Tuning a minibinder against a TlpA family reductase

The target is a TlpA family protein disulfide reductase from Duncaniella, possibly a single domain of it: MDEHYQGKPMIVDLWNTWCGPCLSAHKEIEHSSEIPDNIVMLYISDTSSPIDQWHSLSHQIGGEQVRISSKDMQTIGELYGLNGFPSYIFINSRHDIIHKQVGFPGLHEYIRLAELIK

The starting design is a 76-residue minibinder: MNKKYKIAVLEFVIEQIKKGKPLSLIDLILFAARKARADGLPGEDSENLPEVAVEVYKKGLSLEELEEALKKVKKQ

A model of the two together, with the target as the first chain:
Amino acid sequence: MDEHYQGKPMIVDLWNTWCGPCLSAHKEIEHSSEIPDNIVMLYISDTSSPIDQWHSLSHQIGGEQVRISSKDMQTIGELYGLNGFPSYIFINSRHDIIHKQVGFPGLHEYIRLAELIK
Amino acid sequence: MNKKYKIAVLEFVIEQIKKGKPLSLIDLILFAARKARADGLPGEDSENLPEVAVEVYKKGLSLEELEEALKKVKKQ
Repeated sequence: MDEHYQGKPMIVDLWNTWCGPCLSAHKEIEHSSEIPDNIVMLYISDTSSPIDQWHSLSHQIGGEQVRISSKDMQTIGELYGLNGFPSYIFINSRHDIIHKQVGFPGLHEYIRLAELIK
Repeated sequence: MNKKYKIAVLEFVIEQIKKGKPLSLIDLILFAARKARADGLPGEDSENLPEVAVEVYKKGLSLEELEEALKKVKKQ
């Protein structure tokens, strides 16, 4: 067993303050008690989100919060083949990408994917 | 300002390479975010650390080039 190289599973959430579907998904995810608690939640926004709005909303969501330039967000999108918001990358503890998609899959499927990578 | 960020990112990347781990842009961004929070970096500095991470990742530097870059940044 190669536990020296295992990290924690992770869900990457690409979002912006202007994205209504992103905010709606965040509310569903935040209020769910069924998401495993060992998953690193990484939220990445970009500078198209005004800084004050980003601070306010990101503090409400929690998790690991990051705001990068819009050009660097485009780099992430090109690297992972993701071209809209919200976008998700589900990564297991061995850092393999298990699933990625544009658009919130719905809370039930989100939880299923979270259980799959836990 | 940017100097401390470059040092932290370069040291992390060098460490991952020496451990034989594949360099992941996502892992580097996560490291930067956690470092900024742990250090209590003020406003714009906490937001700039992830951008430094992306910049370092995009350069695609070898271990030797990373170590030289680290030496140069520390000298400044």

The binder's second and third helices cover a site where hydrophobic target residues, including Val12, Val66, Ile76, Leu79 and Tyr80, lie alongside the polar Glu64, Arg67, Asp72 and His95. Every structure and outcome here comes from a computer prediction, and none is measured. Each step mutates the binder and is compared with the working design, the best one so far.

Is Lys6→Ala with Leu25→Ile a predicted gain or loss for binding?

Result: Seemingly a large gain, and both mutations enter the working design. Leu25, in helix 2, packs against the target's Leu79, while the branched Ile25 also reaches Tyr80. Binder Pro22 picks up the target's Tyr5 and His95. Position 6, in helix 1, makes no steady contact either way, and this step cannot divide the credit.

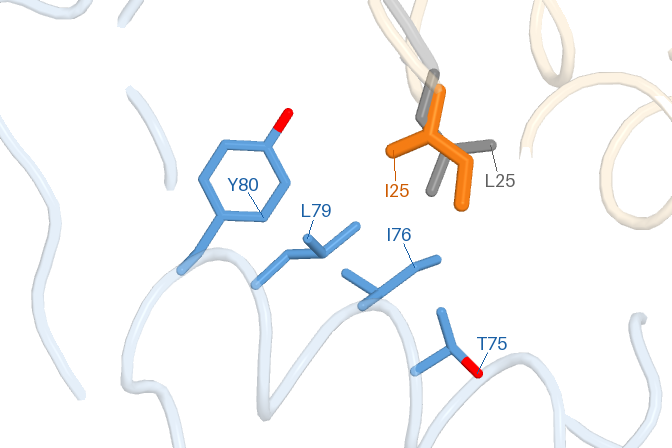
Leu25→Ile beside Leu79 and Tyr80, with the old side chain gray, the new one orange and target residues blue. Throughout, dashed lines are the polar contacts of just the one model drawn; the description keeps to bonds found in a majority of the models.

What happens to binding when the binder carries Glu47→Ile?

Result: Binding probably improves, so Ile47 is carried forward. Glu47, in helix 3, starts out paired with the target's Arg67 but has no steady partner in the working design. Isoleucine packs against that arginine, whose long carbon stem may offer a useful nonpolar surface.

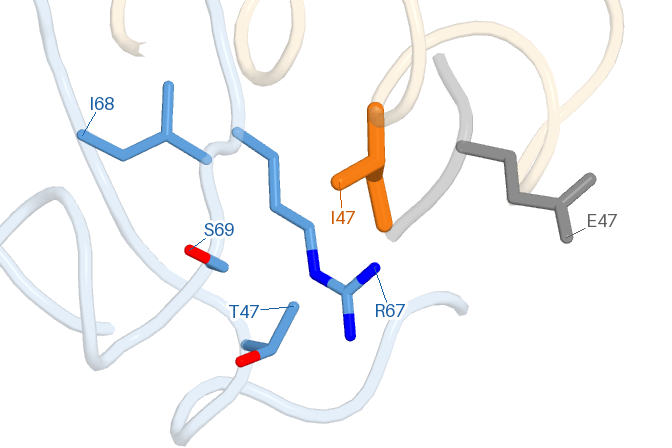
Glu47→Ile near target Thr47 and Arg67, with the old binder overlaid on the new pose.

Should Ala33→Tyr go into the affinity-maturation round?

Result: No; it is predicted to undermine binding. Ala33, in helix 2, rests on the target's Val66. Tyrosine adds Gln65, but the binder shifts and loses packing on target Tyr5, Met10 and Ile44. The ring may be too bulky here.

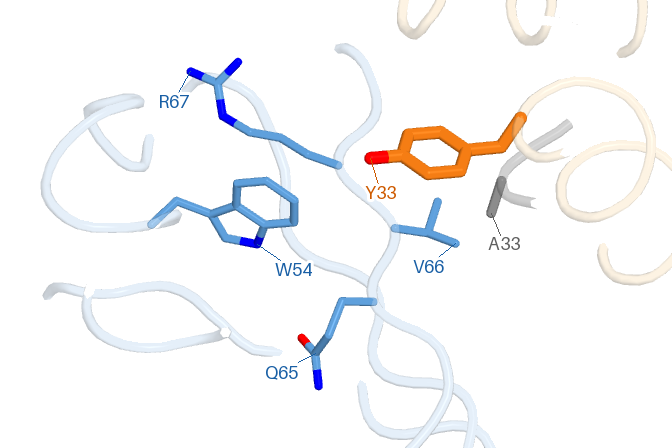
Ala33→Tyr by the target's Gln65 and Val66.

Would you keep or drop Ile25→Val with Ala33→Trp?

Result: Drop the pair; predicted binding suffers badly. Val25 still touches the target's Leu79 and Tyr80. Trp33 reaches Gln65 and Val66 as tyrosine does, and packing on Tyr5 and Met10 again disappears. Crowding at 33 is plausible, though valine may share the blame.

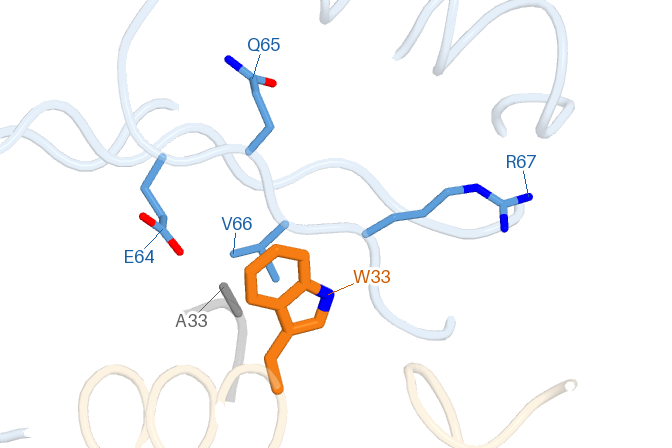
Ala33→Trp along target residues Glu64 to Arg67.

What does Ile26→Lys with Ala33→Ile do to affinity?

Result: It sharply lowers predicted affinity. Ile26, in helix 2, normally nestles among the target's Met10, Val12 and Tyr80. Burying a charge there would be costly, and Ile33 may crowd Val66, but this variant cannot be placed reliably enough to tell.

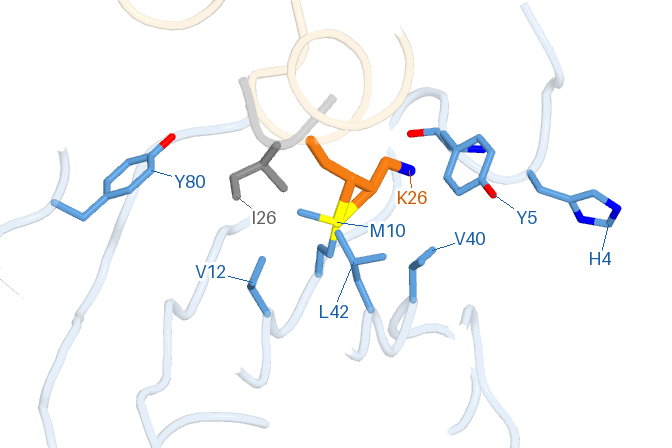
Ile26→Lys with the target's Met10, Val12 and Tyr80.

Is Ile25→Leu a gain or a loss in the prediction?

Result: Seemingly neither, so Ile25 stays. Leucine keeps the target's Leu79 and trades Tyr80 for Ile76, another hydrophobic partner. Because this reversal costs nothing evident, the first step's gain may owe more to Lys6→Ala, for reasons the contacts don't reveal.

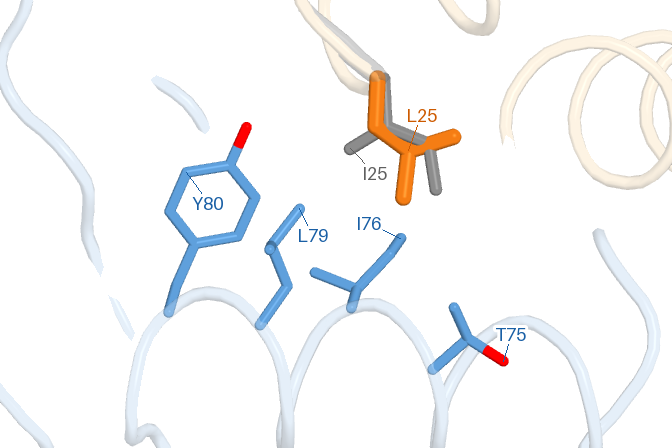
Ile25→Leu among the target's Ile76, Leu79 and Tyr80.

How does binding respond to Arg34→Tyr?

Result: It probably deteriorates a great deal. Arg34, in helix 2, packs on the target's Glu64 and forms a salt bridge with it. Tyrosine touches Met1 instead, and packing on Tyr5 and His95 weakens. Losing the charge pair is the likely cause.

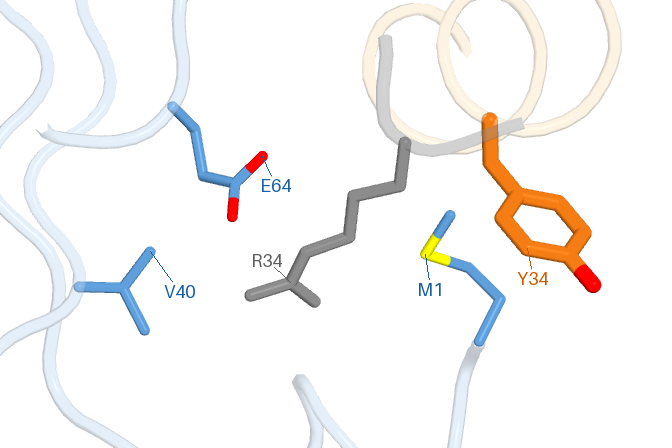
Arg34→Tyr near the target's Met1 and Glu64.

Do Arg34→Gln and Lys58→Pro belong in the maturation round?

Result: No; they are expected to undermine binding severely. Neutral Gln34 only grazes the target's Glu64. Pro58 swaps a like-charge approach to target Lys71 for packing on Leu79, but proline can strain helix 3. The binder shifts, and either mutation could be responsible.

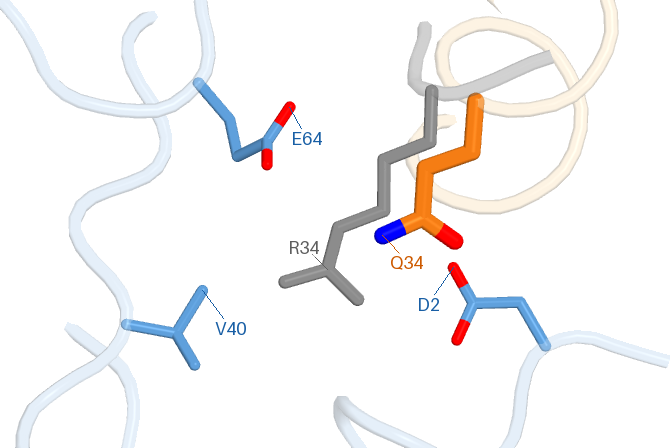
Arg34→Gln near the target's Asp2 and Glu64.

Keep or drop Glu44→Asp with Glu51→Ile?

Result: Drop them; modelled binding suffers heavily. Both sit in helix 3. Glu44 forms a salt bridge with the target's Arg67, which the shorter aspartate loses. Ile51 removes a negative charge near target Asp72 but makes little contact, so it may offer nothing in return.

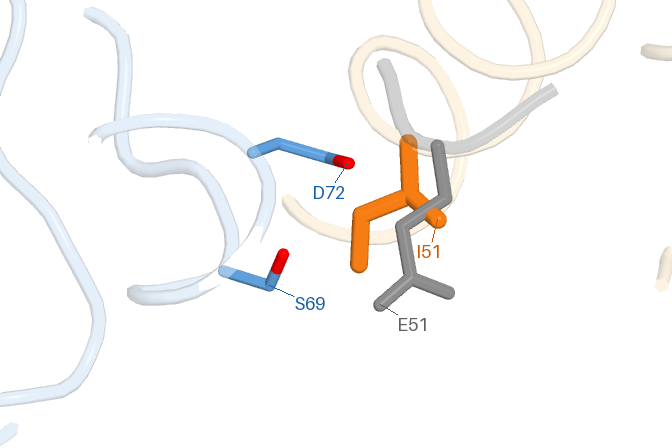
Glu51→Ile by the target's Ser69 and Asp72.

What do Glu44→Gly and Ile47→Glu do to affinity?

Result: They lower it in the prediction. Gly44 replaces the salt bridge to the target's Arg67 with a backbone hydrogen bond, while Glu47 gives up packing on the same arginine. Undoing the second step could alone account for the decline.

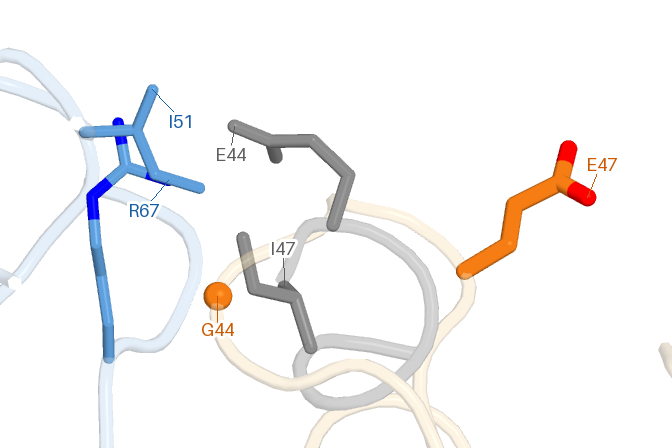
Glu44→Gly and Ile47→Glu near target Ile51 and Arg67, with the old binder overlaid on the new pose.

Does Ser24→Asn with Val54→Ile come out as a predicted gain or loss?

Result: Seemingly a loss. Ser24, in the loop before helix 2, brushes the target's Tyr80 and His95, whereas Asn24 has no steady contact. Ile54, in helix 3, packs on target Asp72 just as valine does. Binder Pro22 slips off Tyr5 and His95, perhaps because the loop is disturbed.

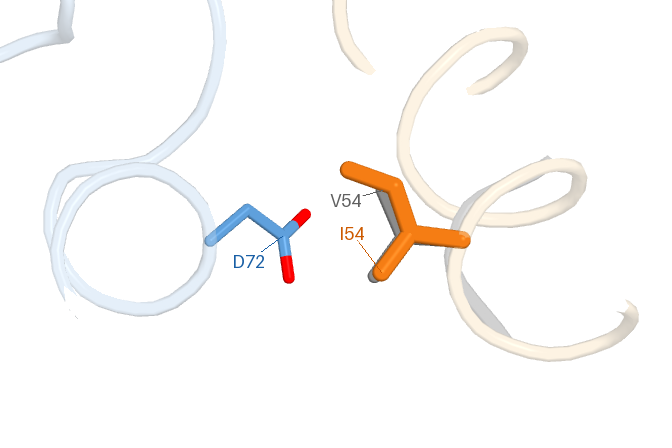
Val54→Ile against the target's Asp72.

What happens to binding with Lys21→Arg and Pro50→Asn?

Result: It probably stays level, and neither mutation is adopted. Arg21, in the loop, keeps packing on the target's Tyr5 and adds a salt bridge to Asp2. Asn50, in helix 3, holds target Ile68 but loses Val66, and helix 2 sheds some hydrophobic contacts. These effects may cancel.

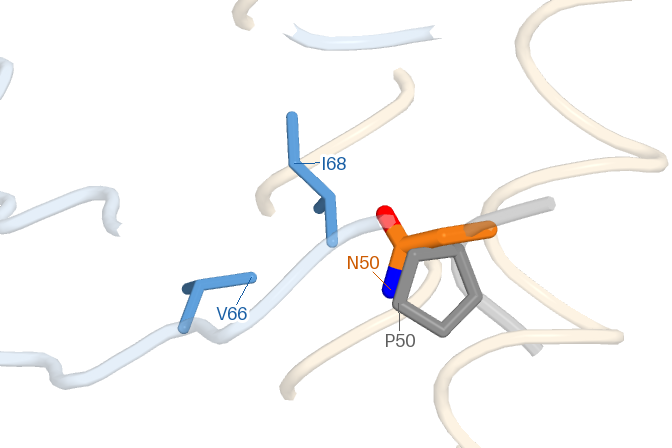
Pro50→Asn by the target's Val66 and Ile68.

Should Ile26→Tyr and Glu51→Tyr go forward?

Result: No; predicted binding falls steeply. Tyr26 loses the target's Met10 but reaches further, to Leu42, Ile44, Ile76, Ile89 and Ile91. Meanwhile binder Ile25 comes off Leu79, and Tyr51 hardly meets target Asp72. The ring at 26 may overfill its pocket or bury an unpaired hydroxyl, though its effect is not isolated.

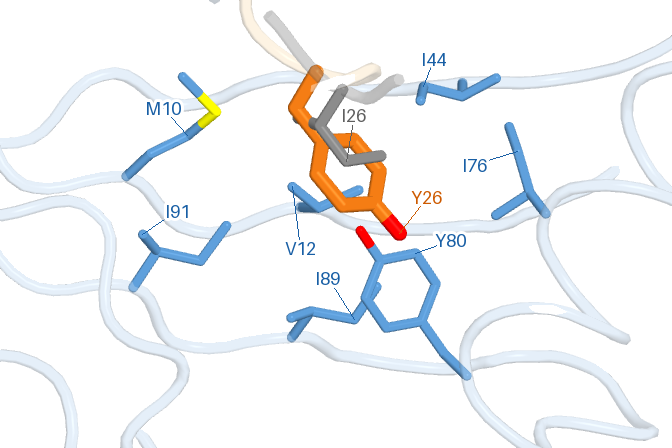
Ile26→Tyr among the target's Val12, Ile44, Ile76, Tyr80, Ile89 and Ile91.

Would you keep Arg34→Tyr combined with Arg37→Glu?

Result: Drop it; computed binding is far weaker. Both helix 2 salt bridges to the target's Glu64 vanish, and the binder moves. Tyr34 just skims target Asp2, and Glu37 finds no partner. Since Tyr34 alone does similar harm, the cost of reversing the charge at 37 remains unclear.

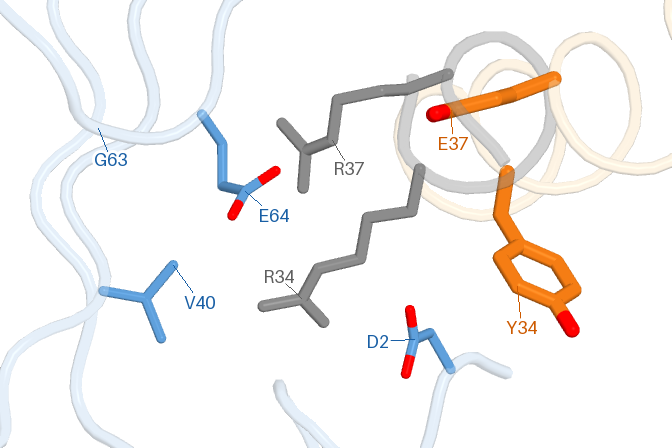
Arg34→Tyr and Arg37→Glu near the target's Asp2 and Glu64.

What does Ile25→Asn with Arg37→Leu do to affinity?

Result: It greatly lowers expected affinity, and no dependable binding arrangement emerges. A polar amide replaces the side chain packed on the target's Leu79 and Tyr80, while a hydrophobic one replaces a partner of Glu64. Either mismatch might be enough.

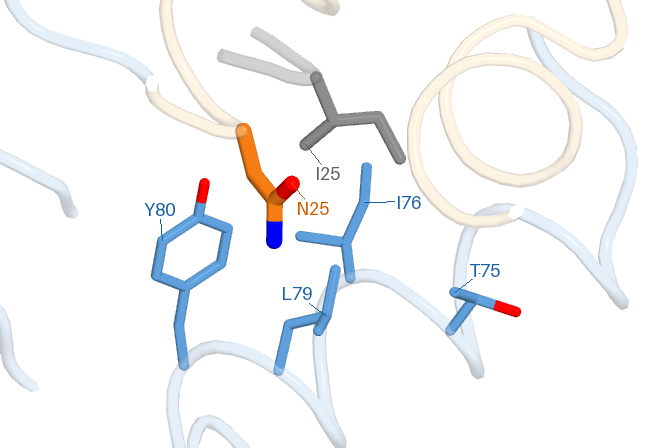
Ile25→Asn with the target's Leu79 and Tyr80.

Is Ser24→Asp a modelled gain or loss?

Result: Seemingly a loss. Aspartate turns serine's glancing contacts with the target's Tyr80 and His95 into hydrogen bonds, but binder Pro22 leaves His95. The new bonds may not repay the cost of taking a carboxylate out of water.

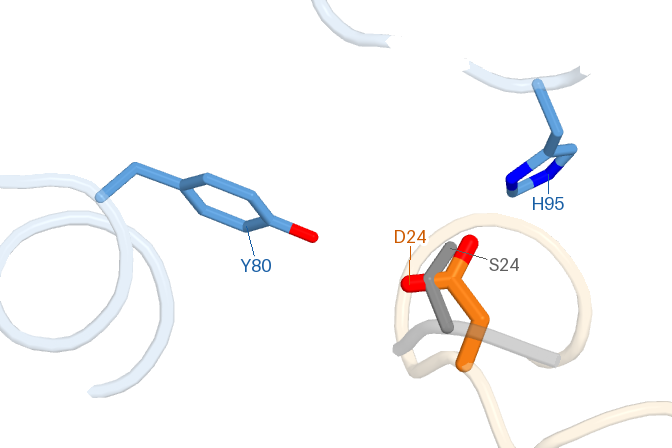
Ser24→Asp by the target's Tyr80 and His95.

What happens to binding with Ser24→Asn alone?

Result: It probably deteriorates. Asn24 retains only a faint touch on the target's His95, and binder Asp27 stops packing there. This mutation could therefore explain the earlier loss alongside Ile54. With both neutral and charged replacements faring worse, serine's small size may be what matters.

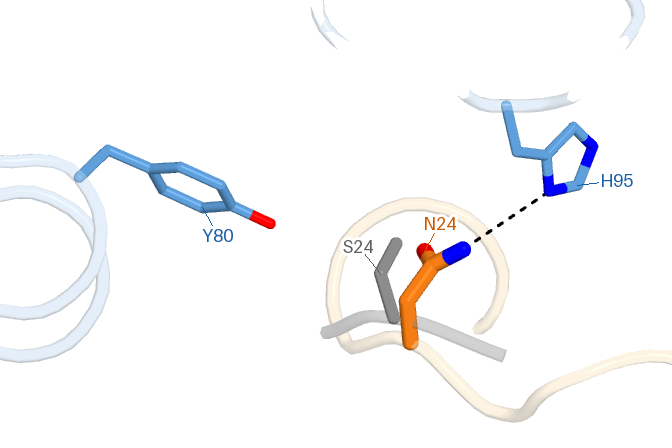
Ser24→Asn by the target's Tyr80 and His95.

Should Pro50→Ile and Glu67→Lys go into the maturation round?

Result: Yes; they are predicted to boost binding, and both join the working design. Ile50 keeps the target's Ile68 and gives up Val66. Binder Ile47 and Glu51 now meet target Ser69, the latter through a hydrogen bond, while helix 2 loses packing on Met10, Val40 and Ile44. Replacing proline may let helix 3 settle better, but Asn50 brings no gain in its own pairing. Binder Lys67, in helix 4, makes no steady contact, yet its contribution cannot be excluded.

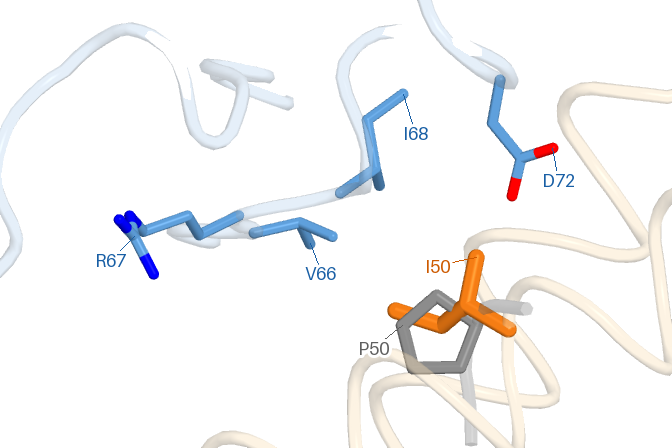
Pro50→Ile near the target's Val66 and Ile68.

This is the best design overall, carrying Lys6→Ala, Leu25→Ile, Glu47→Ile, Pro50→Ile and Glu67→Lys. Its interface is confidently modelled, and it is predicted to bind far better than the start: MNKKYAIAVLEFVIEQIKKGKPLSIIDLILFAARKARADGLPGEDSINLIEVAVEVYKKGLSLEELKEALKKVKKQ

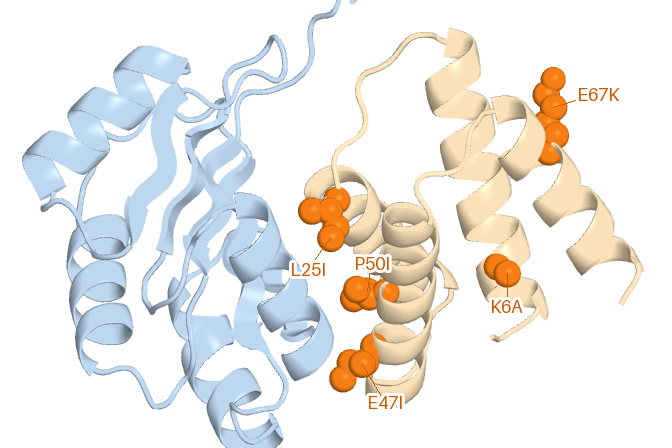
The final complex, with the target pale blue, the binder pale orange and side chains that differ from the start as orange spheres.

The predictions favor a helix 2 with medium-sized hydrophobic side chains: isoleucine or leucine at 25 against the target's Leu79, and isoleucine at 26 against Val12 and Tyr80, backed by Ile29 on target Ile76. They favor small residues at binder positions 24 and 33, and arginines facing the target's Glu64, with firmer evidence for 34 than for 37. In helix 3 they favor isoleucine at 47, near target Arg67 and Ser69. Ile50, Ala6 and Lys67 are worth retaining, though each arrives with another mutation.

They disfavor aromatic rings at 33, asparagine or aspartate at 24, and losing Arg34. Variants that put polar side chains at 25 or 26, or replace Glu44 or Glu51, also fare worse, although only as paired mutations. Extra contacts at one position are a poor guide when its neighbours lose their hold on the target.